# Substitutions in a minibinder against a Nitratireductor ester cyclase

The starting design is a 77-residue minibinder that rests its first helix against a largely hydrophobic surface of an ester cyclase from an unclassified Nitratireductor. All structures and binding effects described here are computed, not measured.

Target sequence: MTVESKEQGVRDVIDAYVEAMNHGDIERLRQIFAPDCEIQGVTGTGAFSFAASIWRQLHDSLNMKLVVEDCVVEKNRAAVRFRETGRWTAPFLDFDAPTGNSYELVAMEWFEIENNQVQKRWGVRDAAAQARQLGFPVAAGPVRPKEDAA

Starting design: GELERLAEAFLQLLPIQWVFGPQPPEILAKLIEWAVKKVGVTEDSFFEYLEEQKRKGVDEEFVEQLLEAIRKKRAAQ

The predicted pose of the binder on its target:
Amino acid sequence: MTVESKEQGVRDVIDAYVEAMNHGDIERLRQIFAPDCEIQGVTGTGAFSFAASIWRQLHDSLNMKLVVEDCVVEKNRAAVRFRETGRWTAPFLDFDAPTGNSYELVAMEWFEIENNQVQKRWGVRDAAAQARQLGFPVAAGPVRPKEDAA
Amino acid sequence: GELERLAEAFLQLLPIQWVFGPQPPEILAKLIEWAVKKVGVTEDSFFEYLEEQKRKGVDEEFVEQLLEAIRKKRAAQ
Repeated sequence: MTVESKEQGVRDVIDAYVEAMNHGDIERLRQIFAPDCEIQGVTGTGAFSFAASIWRQLHDSLNMKLVVEDCVVEKNRAAVRFRETGRWTAPFLDFDAPTGNSYELVAMEWFEIENNQVQKRWGVRDAAAQARQLGFPVAAGPVRPKEDAA
Repeated sequence: GELERLAEAFLQLLPIQWVFGPQPPEILAKLIEWAVKKVGVTEDSFFEYLEEQKRKGVDEEFVEQLLEAIRKKRAAQ
């Protein structure tokens, strides 16, 4: 009962995060994240501002959308599996030649919630697949193909 | 000045690692070429800048990755 109520609160925070990310709502994200949050291992004053500058570009330039495929909650922690999609249509991280290519990948994100705010957010994404699909400038770099003899 | 442009090149690379994760040395070398060309500095001056950042303890792991990418590129030429 109390456990279920707290876990629903965690799910509500995750839902708010996903909605804000999908709308590029940085002001809402600031409210969702604790002022002393840790994001991807970055802490201190500016951790949110650094992440937010990247999230805005993911939304505006890559047209990123997150769809929750599964969400596991235990106490104040959540692990979420996302399907992430987008399309590169505007300058991103000062690369001025967007390709117009689309991408789709699986992302896993870890959340720790305190006082109805995200205290810690960490994740992994198939970043190499994203770069290849988008035609990101390093797509010509080596991708070690798997030989069929393995 | 040049120091400011060197810092700008570094700050162009840092978010890329944040978004795309660690990159193979060959890809980092190409990203470094792009970044230094964009801000108008040389790779050699950027290498010296990175060594100074390493001495200061700034972003040590990422700075070392960039230094190694340049070293590996030089060794392959």

On binder helix 1, L14 and P15 lie against target F50, with P15 also reaching I54 and L93. Binder W18 sits among target I39, Q40, F50, A51, I54 and W55. Binder I16, V19 and F20 cover an aromatic patch formed by target F92, F95 and F136, while W34, on helix 2, leans on target D94 and F95.

Each mutant is built from, and compared with, the template, meaning the best design so far.

## I16→R

This substitution is expected to hurt. Binder I16 touches target F95 and F136, and with arginine there the binder has no reliable placement. A charged group probably suits these rings poorly.

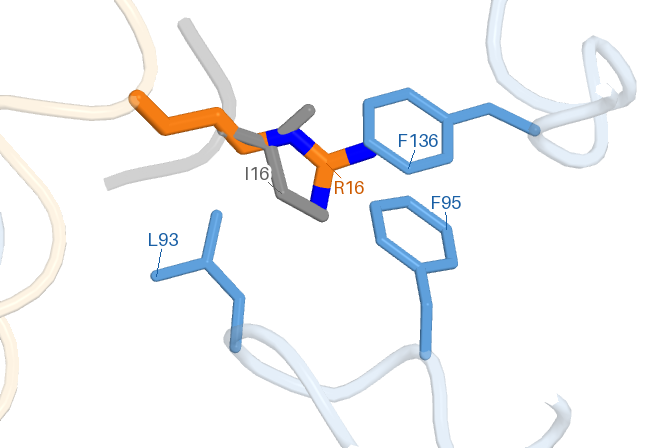
Binder I16→R near target L93, F95 and F136, with the old side chain gray, the new one orange and target residues blue. Each close-up shows one of several predicted models, with close polar atoms joined by dashes; the text follows the consensus of the predictions, so the two can differ.

## I16→E/K38→R

The pair is a predicted loss, and its pose is uncertain. Binder K38, on helix 2, only grazes target D94. Putting a charge at position 16 again seems the likelier cause, although the two effects are not separated.

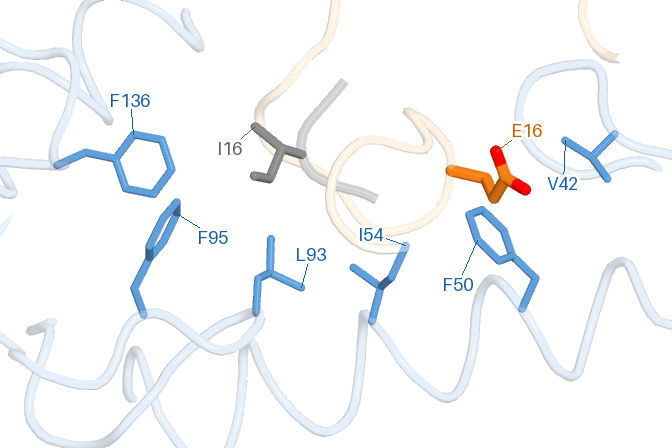
I16→E laid onto the template pose, near target L93, F95 and F136.

## W18→F

Phenylalanine here is expected to hurt. Binder W18 spans from target I39 and Q40 to the helix bearing F50 and W55, whereas the mutant finds no dependable pose. The smaller ring may be unable to fill that space.

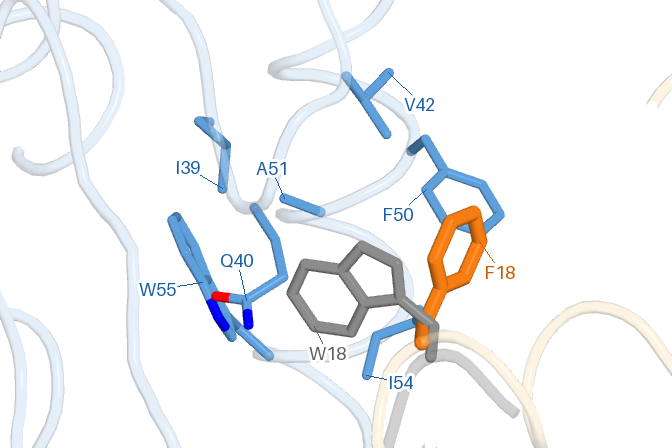
W18→F overlaid on the template pose, among target I39, Q40, F50, I54 and W55.

## Q23→A/I27→L

Together these give a predicted loss. The mutant cannot be placed with confidence, yet neither Q23 in the binder's loop nor I27 on helix 2 touches the target consistently in the template. The contacts leave this unexplained.

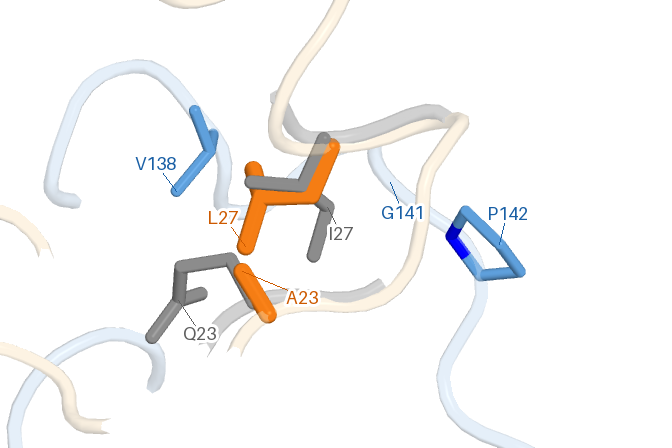
Q23→A/I27→L on the template pose, beside target V138, G141 and P142.

## F20→D

A loss is predicted for aspartate. Binder F20 nestles against target F92, Q130, A131 and F136, and the binding mode becomes unclear without it. A short carboxylate would presumably shed water here with little in return.

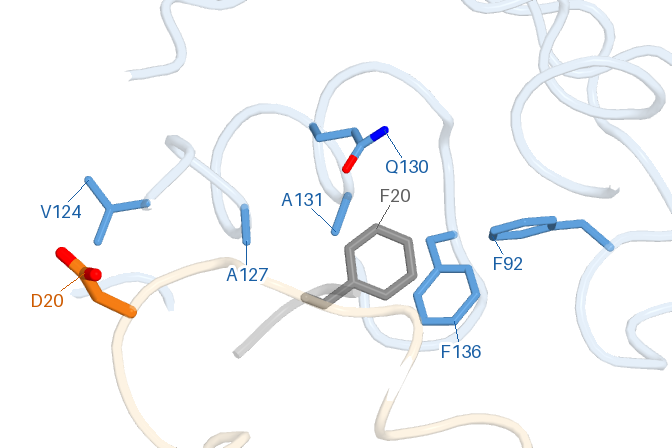
F20→D superimposed on the template pose, with target F92, Q130, A131 and F136.

## F20→H

Histidine is also expected to hurt, and yields no trustworthy pose. It keeps a ring, but a smaller, more polar one, suggesting that target F92 and F136 favor a hydrophobic partner.

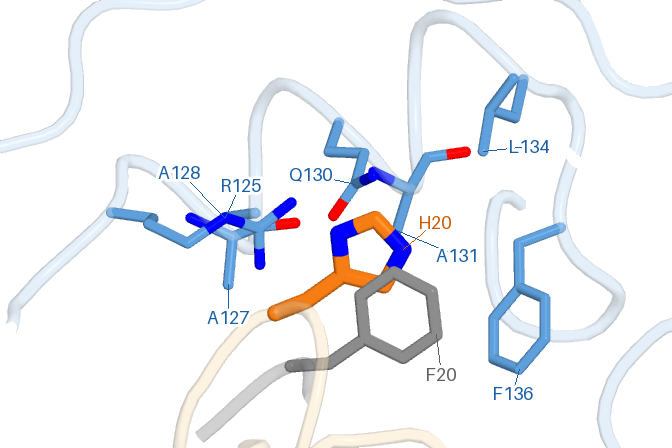
F20→H laid onto the template pose, near target Q130, A131 and F136.

## V19→Q

The prediction is a loss. Binder V19 contacts target F92 and hydrogen-bonds through its backbone to target R125. The mutant's placement is doubtful, perhaps because a longer, polar side chain fits badly beside the ring.

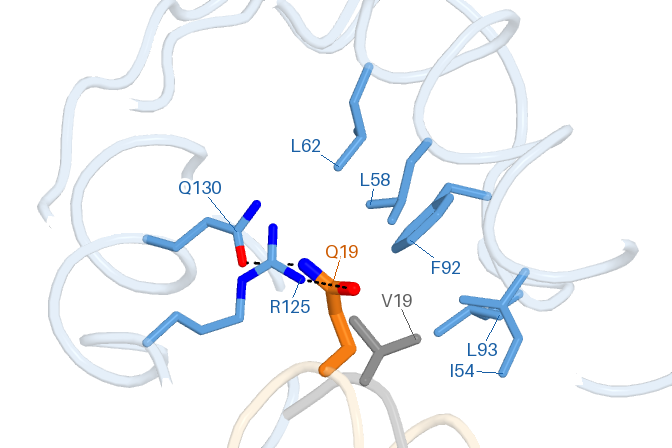
V19→Q among target I54, F92, L93 and R125.

## E26→L

Leucine at this helix 2 position is expected to hurt. The pose becomes unreliable, though binder E26 has no lasting target contact whose removal would explain it.

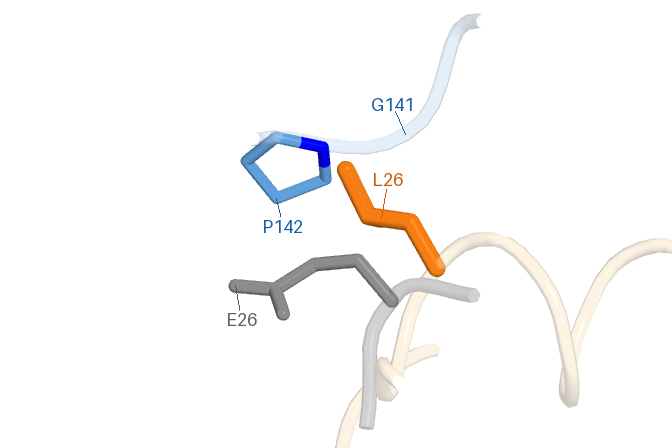
E26→L overlaid on the template pose, near target G141 and P142.

## F20→W/E26→I

This double mutant is a predicted loss, with no well-defined pose. Tryptophan may be too bulky for the space binder F20 occupies by target A131 and F136, but replacing binder E26 could also be responsible.

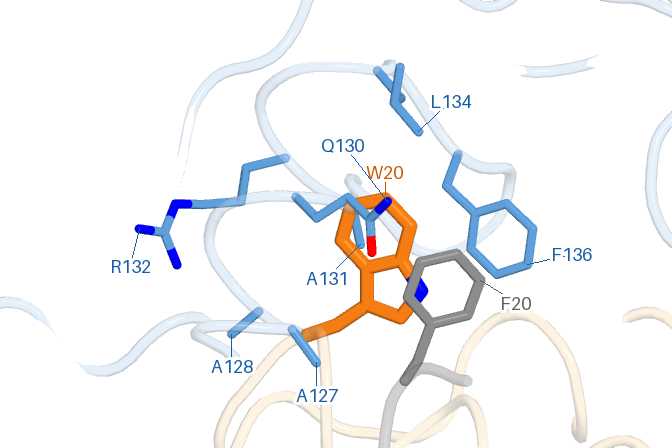
F20→W on the template pose, with target Q130, A131, L134 and F136.

## P24→D

Aspartate in the binder's loop is expected to hurt, and leaves the placement uncertain. P24 has no regular target partner in the template, so contacts offer no explanation. Proline's rigidity may help shape the turn between the helices.

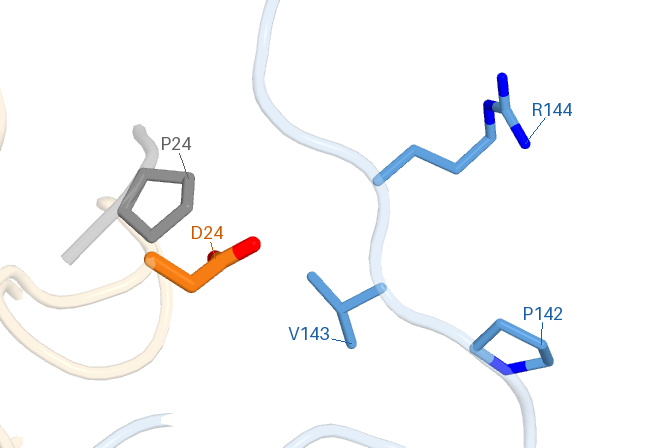
P24→D near target P142, V143 and R144.

## I27→Y

Tyrosine is predicted to make little difference, so the template stays. Unlike I27, binder Y27 lies against target V138 and A139 and hydrogen-bonds to the backbone of P137 and V138. Binder I16 meanwhile loses target F136, which may cancel the benefit.

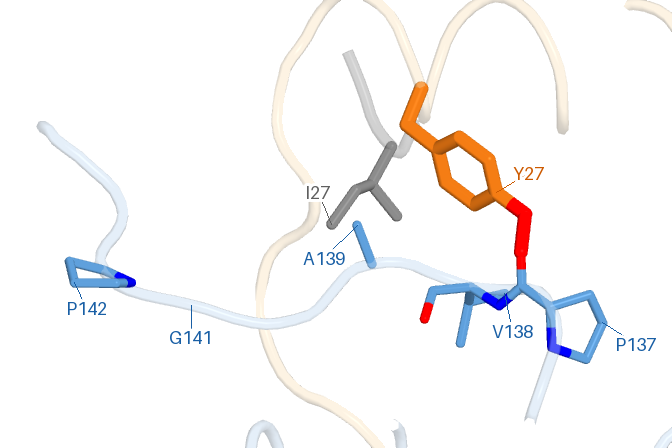
I27→Y beside target P137, V138 and A139.

## E26→M

Methionine brings a predicted loss and an unresolved pose. As with leucine, contacts give no reason. Binder position 26 may simply prefer a charged, water-facing residue to a hydrophobic one.

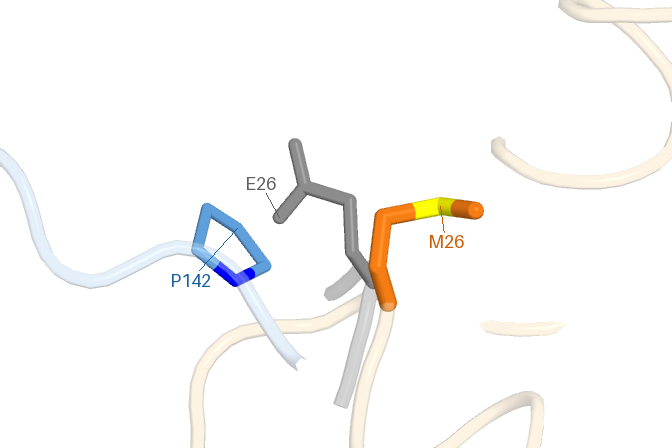
E26→M superimposed on the template pose, near target P142.

## V19→D

This substitution is expected to hurt. Binder V19 rests on target F92, while the aspartate mutant has no convincing pose. Taken with glutamine, this suggests that the site disfavors polar side chains.

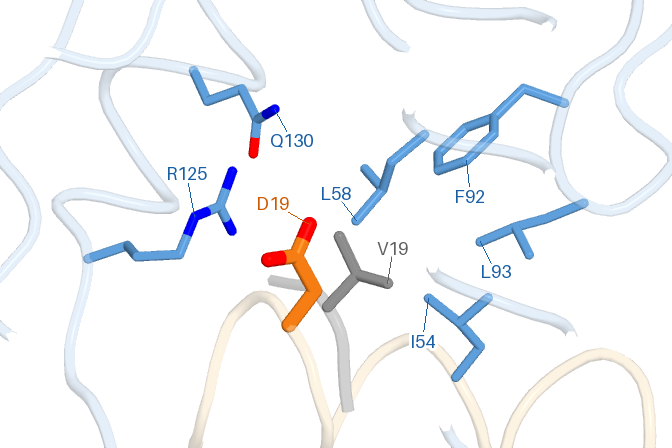
V19→D laid onto the template pose, among target F92, L93 and R125.

## Q12→V/W34→N

The pair is a predicted gain and replaces the starting design as the template. On helix 1, V12 sits against target D94, which Q12 only brushed. On helix 2, N34 makes only glancing contact with D94, where W34 covered both D94 and F95.

The binder also shifts. Its F20 gains target F95 and V138 but leaves Q130, its Q23 reaches V138, and its I16 loses F95 and F136. Removing the bulky indole may let the helices settle differently, or valine may fit the target loop better. Neither substitution can be credited alone.

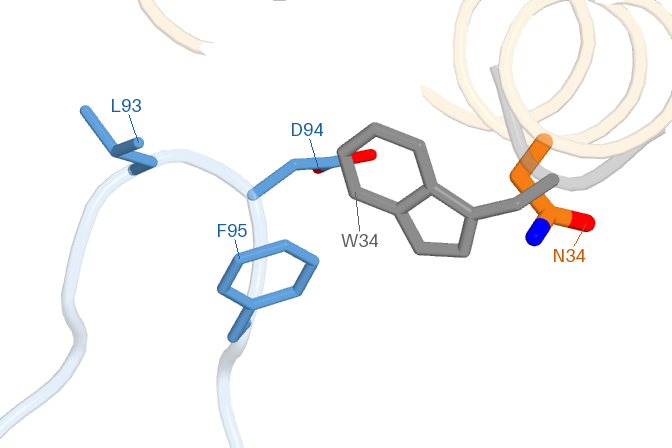
W34→N beside target L93, D94 and F95.

## V39→R

Arginine is expected to help, and is carried forward. Binder V39, on helix 2, makes no sustained target contact, whereas R39 forms a salt bridge with target D94. Its length and positive charge plausibly let it engage an acid that valine cannot reach. Binder I16 also regains target F95.

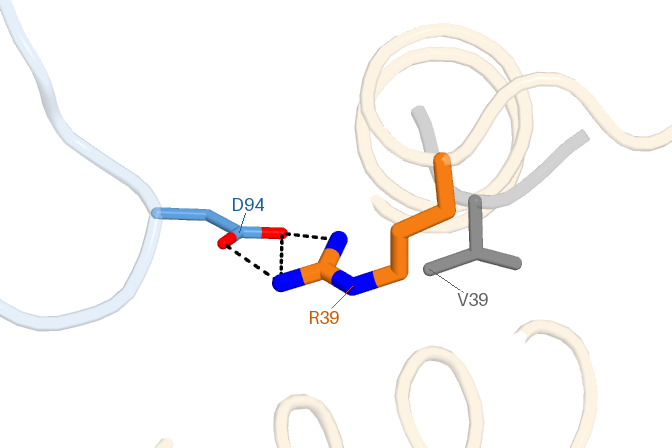
V39→R with target D94.

## P15→K

Lysine gives a large predicted gain and joins the template. Binder K15 keeps proline's contacts with target F50, I54 and L93 and adds a hydrogen bond to S53. Elsewhere, binder L11 picks up target F50 and binder V19 settles against F92, while binder F20 gives up target F95 and A127.

Lysine's hydrocarbon stem probably preserves the hydrophobic fit while its amine reaches a polar partner. Replacing proline also restores a backbone NH, which may steady helix 1.

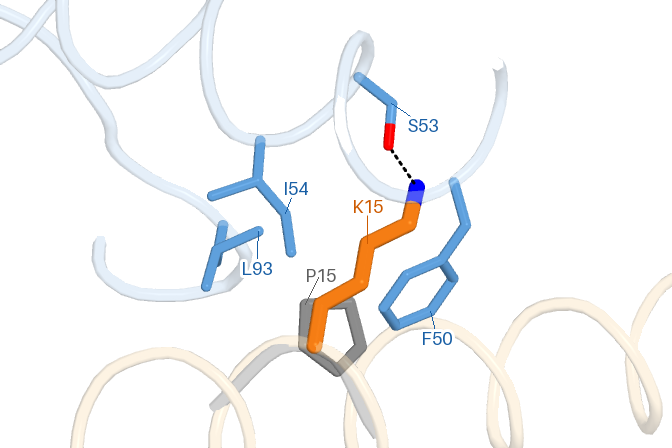
P15→K among target F50, S53, I54 and L93.

## F20→E

Glutamate is a predicted loss and is not kept. Binder E20 still touches target F136 and V138 but lacks phenylalanine's contacts with F92 and A131. On helix 2, I27 parts from target V138 and A139, and L31 from target F95. A new salt bridge between binder K38 and target D94 apparently cannot offset placing an acid in a hydrophobic site.

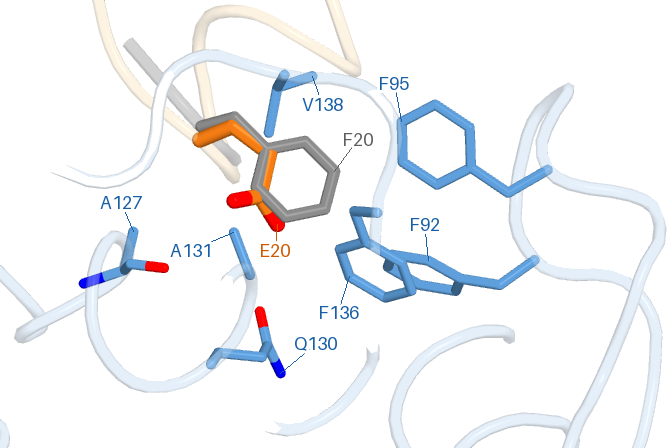
F20→E among target F92, A131, F136 and V138.

## The final design

The best design carries Q12→V/P15→K/W34→N/V39→R. It shows a large predicted gain over the start, and its interface is modelled with confidence.

Final sequence: GELERLAEAFLVLLKIQWVFGPQPPEILAKLIENAVKKRGVTEDSFFEYLEEQKRKGVDEEFVEQLLEAIRKKRAAQ

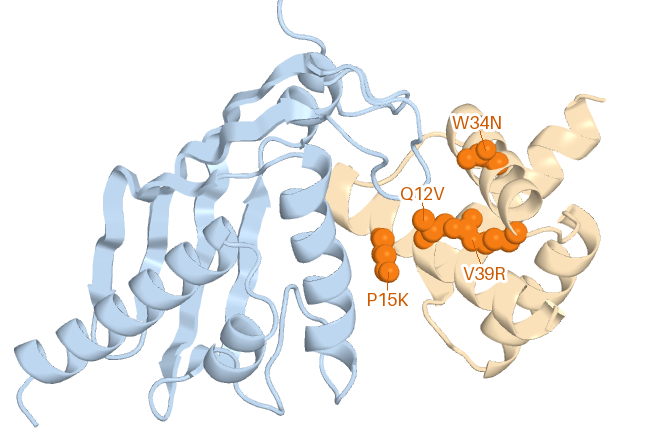
The final complex, with the target pale blue, the binder pale orange and side chains that differ from the start as orange spheres.

## What this target wants from a binder

The predictions favor a hydrophobic face on binder helix 1. It has a large indole at 18 against target Q40, F50, A51 and I54, aliphatic residues at 16 and 19 against target F92, L93 and F95, and phenylalanine at 20 against target F92, A131, F136 and V138. Binder L11 and L14 further cover target F50. At binder position 15, lysine is favored over proline, combining nonpolar contact with a hydrogen bond to target S53.

On helix 2, the predictions favor positive charge facing the target's acidic loop, with R39 pairing with target D94 and K38 with D96. Binder V12 and N34 are favored as a pair: in the final model, valine touches target L93 and D94, and asparagine hydrogen-bonds to the D94 backbone.

The predictions argue against polar or charged residues at binder positions 16, 19 and 20, and against a smaller ring at 18. They also disfavor aspartate at 24 and hydrophobic residues at 26, so a position without direct target contact is not necessarily free to change.